# Substitutions in a nanobody against an EthD domain-containing protein

The starting design was a 117-residue nanobody whose three complementarity-determining regions (CDRs) lay against a helical surface of an EthD domain-containing protein from Sphingomonadales. All structures and binding outcomes here were computed, and none came from an assay.

Target: MQIKVIYCLTRKEGISRDSFQTYWRGRHAGLVKERAEAIGMVRYVQSHSYDTAMNGAMAAARGGLDGYDGVMEGWWDSEEQAMAALTSPEGQKAMADLLDDEGEFIDFARSPIFMTHEHVIC

Starting design: QVQLQESGGGLVQAGGSLRLSCAASGSISGAFWNGWYRQAPGKQRELVAVIMGDMTSYADSVKGRFTISRDNAKNTVYLQMDSLRPEDTAVYYCNAFVLGRKAENYWGQGTQVTVSS

Predicted structure:
């Protein structure tokens, strides 16, 4: 069964959203391209938050939380394929490199990351 | 910081069984995955078994004979080794891969397993 990681990103204090998104799409995305095969990730998508009155309205309608600066999604073909890649020497190194780079722009404490099963409804 | 201590190694006849234990200081459940490696004389250290969440994986040479398990309440990782063969003779190392502020491997001191024919 295909699995997907979702990473809801909050930028580090002292960084503008523009600087965060520029780094994420530039430097970090480049590193992901170089390391994706080693961690076995078969698809990677960045969703960059933007300012719109719709954000406030949707949140207000639900009494909801502040939004994130973006959402990352990563896919593997299966848990078994992910485990094989991530536990390899190459996968371990790639995870270390990616985690180090995340520390440059992501507030880890405010950025939830979790595994999901994707169900296409429409 | 995680400290790991292996126990349960020793001398056993071929076909016999051993159970290795790896007691951890600090939370073993906080590790991204736990593993057992082994190193025979003159060879490189090789991954034998790994447990990640509810998933396990094994080297082809030990599949069906070895079982990794984890007891979070006892903060301990186990390797049950059945149907042992002389080629299983090695120093066995417990390992934890932790994704804290950095990705880090922690290793135990190793325990000798010797399988006689």
């Amino acid at each position: 069964m295909q699995i997907k990681v979702i990473y809801c990103l909050t930028r580090k204090e002292g960084i503008s959203r523009d600087s965060f998104q520029t780094y994420w799409r530039g430097r970090h995305a480049g590193l992901v391209k170089e390391r994706a095969e080693a961690i076995g990730m078969v698809r990677y998508v960045q969703s960059h938050s933007y300012d719109t009155a719709m954000n406030g309205a949707m949140a207000a309608a639900r009494g909801g939380l502040d939004g994130y600066d973006g959402v990352m999604e990563g896919w593997w073909d299966s848990e078994e394929q992910a485990m094989a890649a991530l536990t390899s020497p190459e996968g371990q190194k790639a995870m270390a490199d990616l985690l180090d780079d995340e520390g440059e722009f992501i507030d880890f404490a405010r950025s939830p990351i979790f595994m999901t099963h994707e169900h296409v409804i429409c | 910081q995680v400290q790991l201590q292996e126990s349960g190694g020793g001398l056993v006849q071929a076909g016999g069984s051993l159970r290795l234990s790896c007691a951890a200081s600090g939370s073993i459940s906080g590790a991204f995955w736990n593993g057992w490696y082994r190193q025979a004389p003159g060879k490189q250290r090789e991954l034998v078994a790994v447990i990640m969440g509810d998933m396990t994986s094994y080297a082809d040479s030990v599949k069906g004979r070895f079982t990794i398990s984890r007891d979070n309440a006892k903060n301990t990782v186990y390797l049950q080794m059945d149907s042992l063969r002389p080629e299983d003779t090695a120093v066995y190392y417990c390992n934890a891969f932790v994704l804290g502020r950095k990705a880090e491997n922690y290793w135990g001191q190793g325990t000798q397993v010797t399988v006689s024919s």

Residues are numbered sequentially along each chain. In CDR1, F32 rested on target L86 and M95, and W33 on target T87 and Q92. CDR2 residues V50, M52, M55 and S57 gathered around target M83. In CDR3, F97, L99 and A103 lay along the target from Q92 to L99, and the binder's N105 hydrogen-bonded to target Q92.

## 1. V50L and K102R

With V50L and K102R, the nanobody was predicted to be a looser partner. L50 kept target T87 but lost M83, while R102, like the lysine, only grazed the target. Leucine may have fitted less well, although neither substitution was tested alone. Both were dropped.

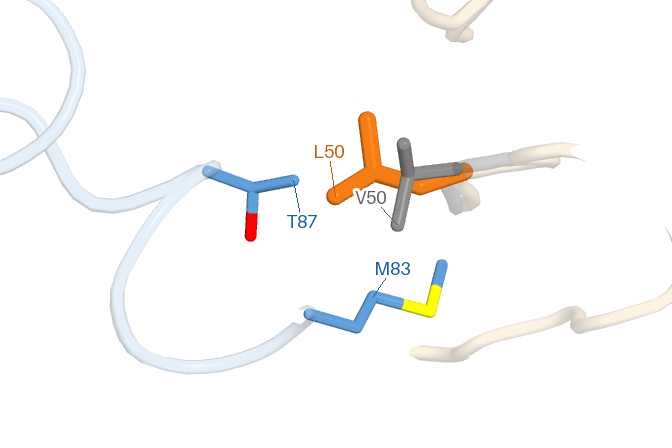
V50L beside target M83 and T87, with the old side chain gray, the new one orange and target residues blue. Only one of the repeated predictions is pictured each time, with dashes for its possible hydrogen bonds; some don't hold up in repeat predictions, and the text doesn't count them.

## 2. W33F

The W33F mutant's modelled grip was far tighter, and it became the working design. Phenylalanine met target T87 and Q92 just as tryptophan had, so the contacts did not explain the gain. The smaller ring may have sat more comfortably against the helices.

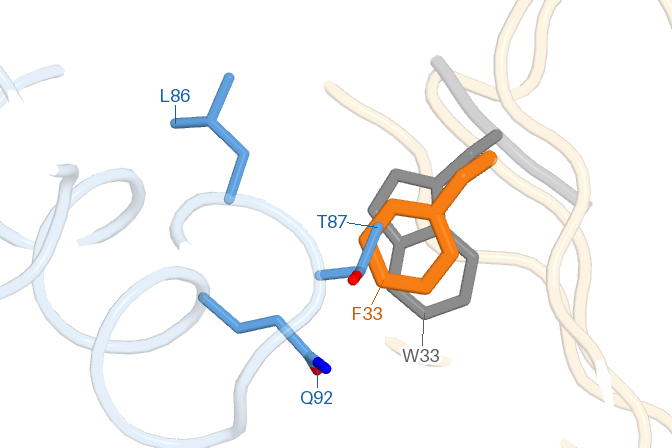
W33F with target L86, T87 and Q92.

## 3. F33I, G100S and R101S

Together, F33I, G100S and R101S lost to the working design in predicted binding. I33 traded target Q92 for L86. In CDR3, S100 stayed peripheral, S101 settled against target D100, and A103 lost its packing against target A96. Removing the aromatic ring was one plausible cause.

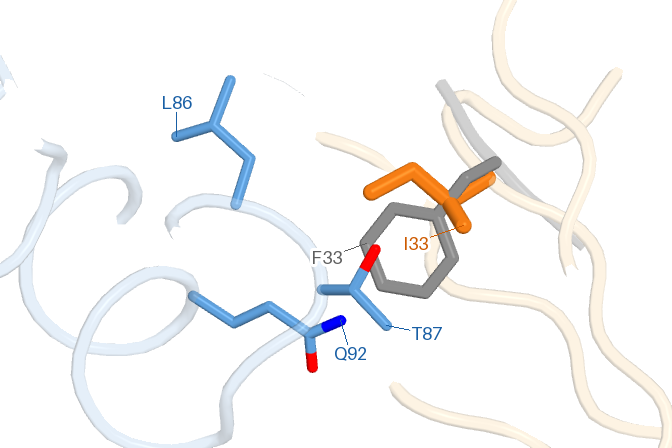
F33I with target L86, T87 and Q92.

## 4. S57H

The computed effect of S57H on binding was strongly negative, and the mutant was set aside. Histidine kept serine's contact with target M83, reached A84 and hydrogen-bonded to E80. However, binder F32, V50 and M55 lost target L86, M83 and E80, respectively, and binder R101 approached the like-charged target K12. These changes may have outweighed the new bond.

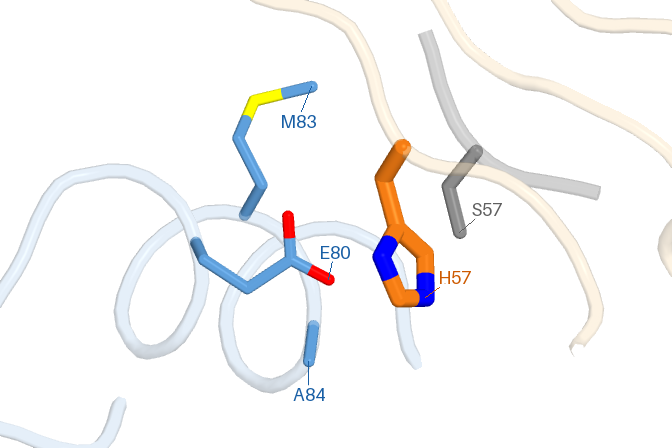
S57H with target E80, M83 and A84.

## 5. M55L, V98F and G100R

With M55L, V98F and G100R, interaction was predicted to be favoured, and all three entered the working design. L55 kept target E79 and M83 but released E80. F98, like valine, made no lasting contact, and R100 only skimmed the target. Nearby, binder L99 gained target M95 and A96, and binder R101 hydrogen-bonded to the backbone of target D100. This suggested a better-seated CDR3, though no single substitution could be credited.

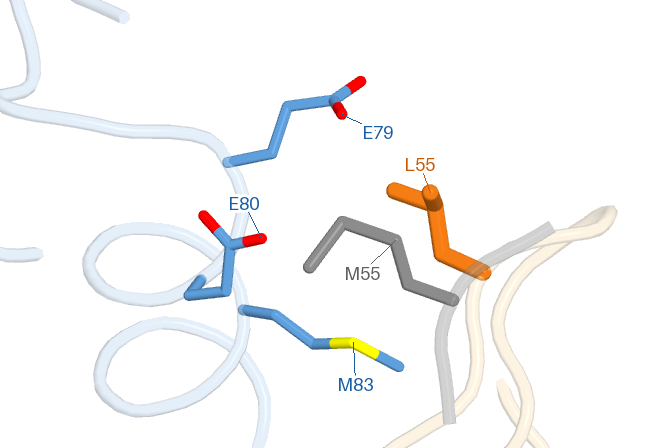
M55L with target E79, E80 and M83.

## 6. F33V

F33V appeared to impair predicted binding severely. Phenylalanine had covered target T87 and Q92, whereas the mutant could not be placed reliably. The short, branched valine probably could not fill the space left by the ring.

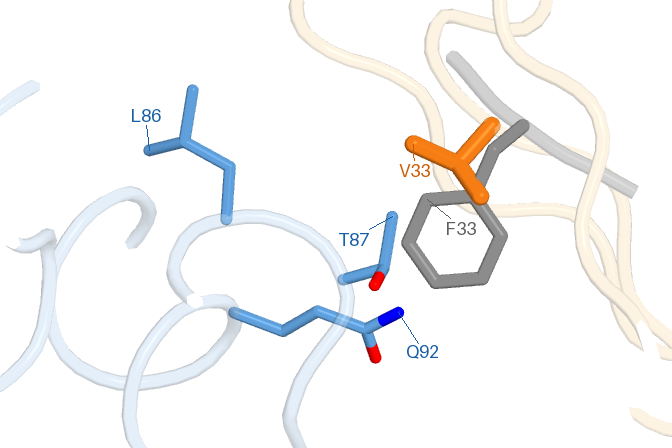
F33V with target L86, T87 and Q92.

## 7. L55F, R100F and R101S

Introducing L55F, R100F and R101S gave a far looser predicted partner, with no dependable binding geometry. In the working design, R101 formed salt bridges with target D100 and E104, which serine could not replace. Crowding by either new ring may also have contributed.

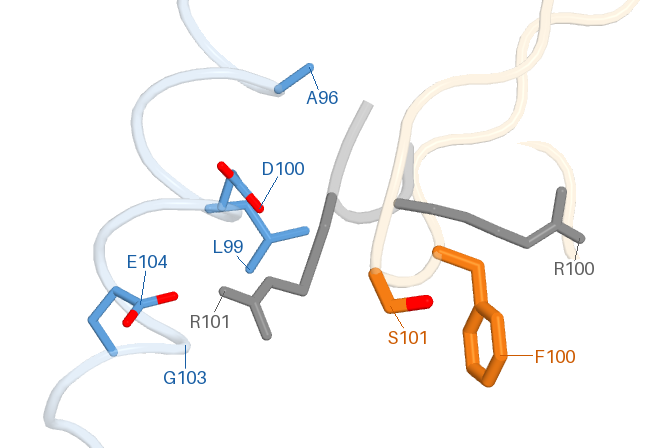
R101S and R100F, laid onto the earlier design's pose, with target A96, L99, D100, G103 and E104.

## 8. A103D

The A103D mutant's computed grip was much looser. This CDR3 alanine had brushed target Q92, K93 and A96. Aspartate pressed against target A96, which binder L99 lost. Placing a carboxylate against a nonpolar side chain probably cost it favourable contact with water.

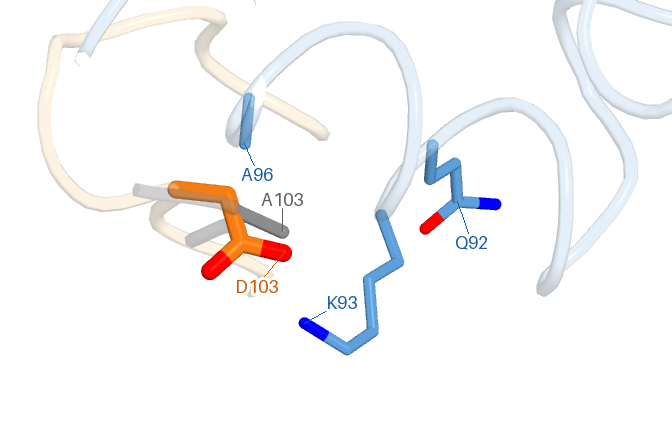
A103D with target Q92, K93 and A96.

## 9. R100L and R101G

The pairing of R100L and R101G lost heavily in predicted binding. L100 made no persistent contact, and G101 only grazed target L99 and F108. Arginine's salt bridges and backbone hydrogen bond disappeared, which was probably the main cost, although glycine may also have loosened the loop.

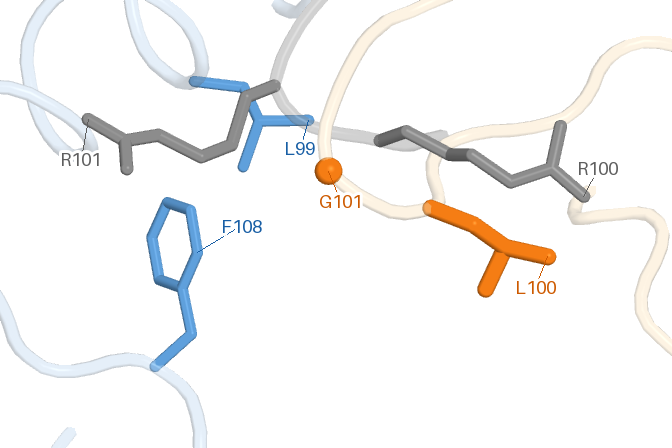
R101G and R100L with target L99 and F108, the old binder laid onto the new pose.

## 10. N105D

The modelled effect of N105D on binding was strongly negative. The hydrogen bond to target Q92 gave way to a glancing contact, and binder R101 lost its backbone bond and packing with target D100. Aspartate matches asparagine in size but is charged and lacks its donor group, suggesting that the neutral amide mattered.

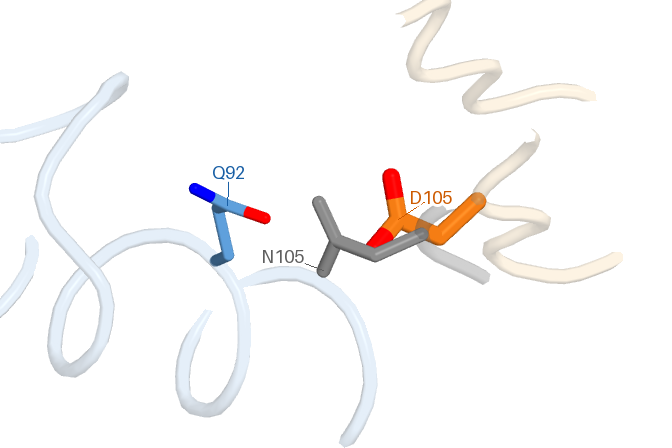
N105D with target Q92.

## 11. N34L and S57H

With N34L and S57H, predicted interaction was favoured, and both joined the working design. H57 again added target A84 and a hydrogen bond to target E80. Neither residue at binder position 34 held a steady contact, but neighbouring F33 left target Q92 for the hydrophobic M83, L86 and M95. Since S57H had fared badly in mutant 4, its effect apparently depended on context, whether N34L or the substitutions retained from mutant 5.

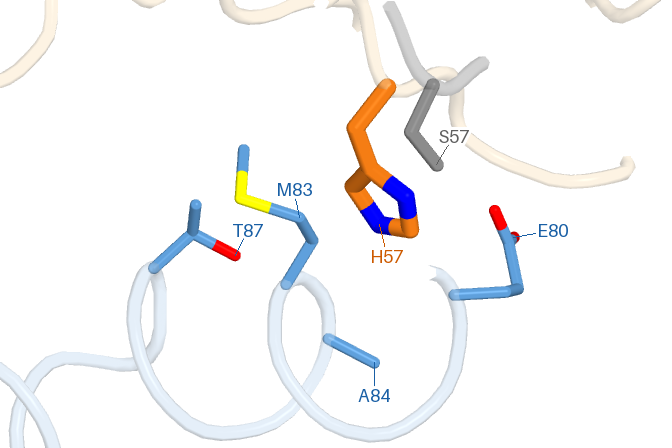
S57H with target E80, M83, A84 and T87.

## 12. F33D, L99S and R101I

F33D, L99S and R101I appeared to impair computed binding greatly, and no trustworthy complex emerged. Polar groups replaced F33 and L99, which had both covered target M95, while isoleucine removed the charge facing target D100 and E104. Any of these losses might have sufficed.

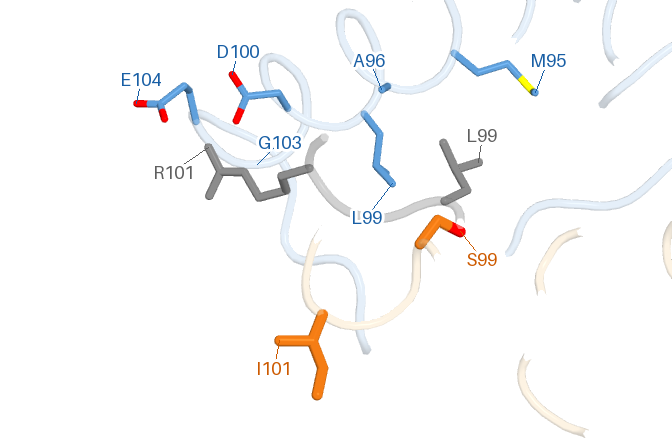
R101I and L99S, laid onto the earlier design's pose, with target M95, A96, L99, D100, G103 and E104.

## 13. H57R

H57R was predicted to make the nanobody a far looser partner. Arginine kept target M83 and A84 and replaced the hydrogen bond to E80 with a salt bridge. Binder Y37 also gained hydrogen bonds, but F33 lost target M83, L86 and M95. The added polar contacts apparently did not repay the lost hydrophobic packing.

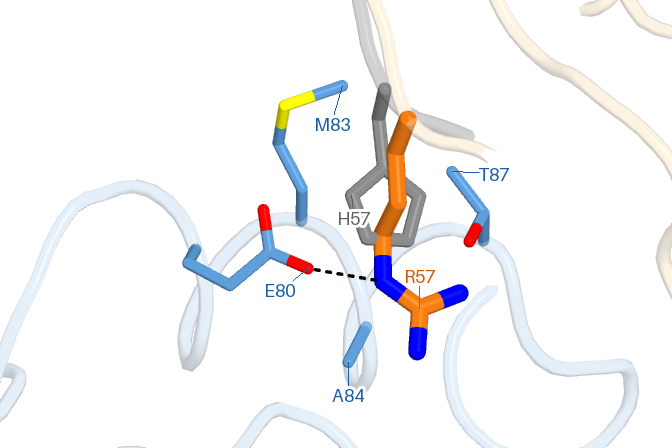
H57R with target E80, M83, A84 and T87.

## 14. H57W, F97Y and L99V

With H57W, F97Y and L99V, the expected grip was far looser, and the mutant's placement was uncertain. The substitutions added bulk beside target E80, introduced a hydroxyl near target Q92 and M95, and shortened a hydrophobic CDR3 side chain. Their effects could not be separated.

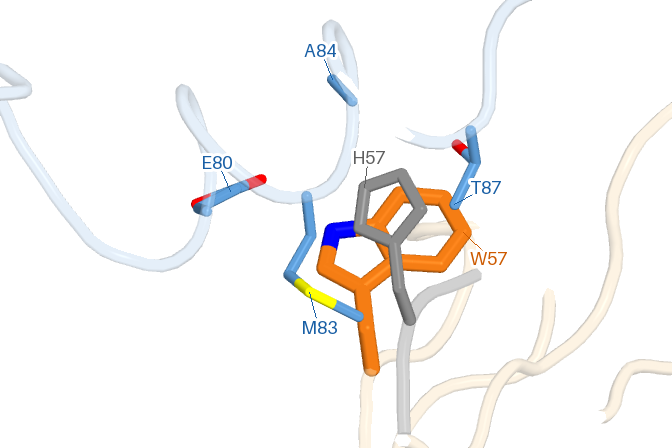
H57W with target E80, M83, A84 and T87.

## 15. S29A, G30S and R101G

The combination of S29A, G30S and R101G lost by a wide margin in predicted binding. CDR1 positions 29 and 30 made no stable contact before or after, while G101 merely brushed target L99. Losing arginine's hold on target D100 and E104 was again the likeliest explanation.

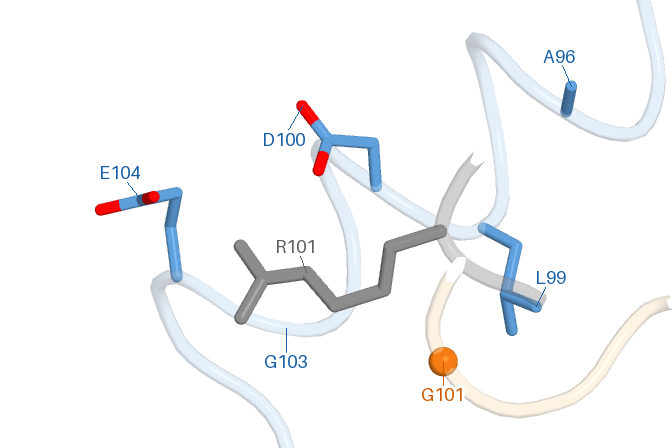
R101G with target A96, L99, D100, G103 and E104.

## 16. R100L and A103M

The predicted effect of R100L and A103M on binding was negative. L100 remained peripheral, and M103 lay more fully against target K93 and A96. However, binder H57 lost its hydrogen bond to target E80, and binder R101 neared the positive target K12, possibly outweighing the added packing.

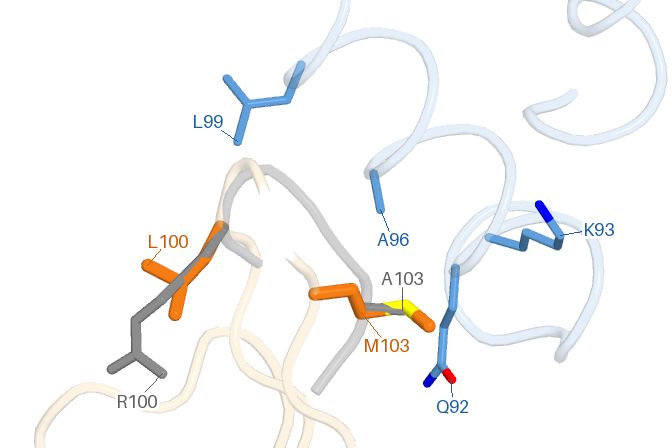
A103M and R100L with target Q92, K93, A96 and L99.

## Final design and target preferences

Mutant 11 was the best overall, carrying W33F, N34L, M55L, S57H, V98F and G100R. Its interface was confidently modelled, and its predicted binding was far better than the starting design's.

Final design: QVQLQESGGGLVQAGGSLRLSCAASGSISGAFFLGWYRQAPGKQRELVAVIMGDLTHYADSVKGRFTISRDNAKNTVYLQMDSLRPEDTAVYYCNAFFLRRKAENYWGQGTQVTVSS

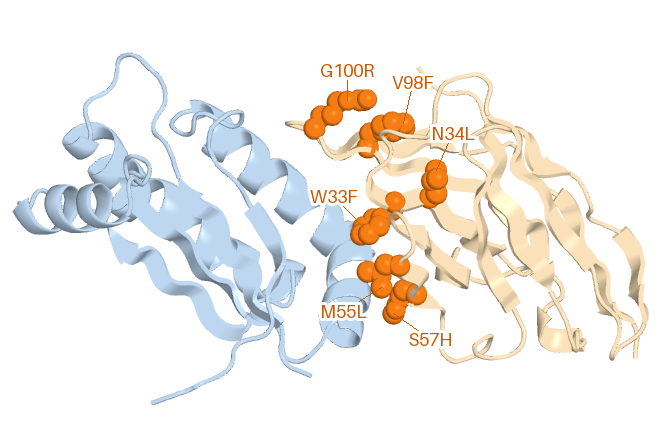
The final complex, with the target pale blue, the binder pale orange and side chains that differ from the start as orange spheres.

The predictions favoured a hydrophobic centre, with binder F33 against target M83, L86, T87 and M95. Phenylalanine there outperformed both tryptophan and valine. Binder F32, F97 and L99 also covered target M95, while V50 met target T87 and L55 met target M83.

Around this centre, they favoured specific polar partners: arginine at 101 for target D100 and E104, a neutral amide at 105 for target Q92, and, in the final background, histidine at 57 for target E80. Binder framework residue K63 also paired with E80.

The predictions argued against small side chains at 33, aspartate at 103 or 105, and arginine at 57. Every mutant that replaced R101 also fared worse, although none changed it alone. New contacts at the edge were a poor trade when they disturbed the central packing.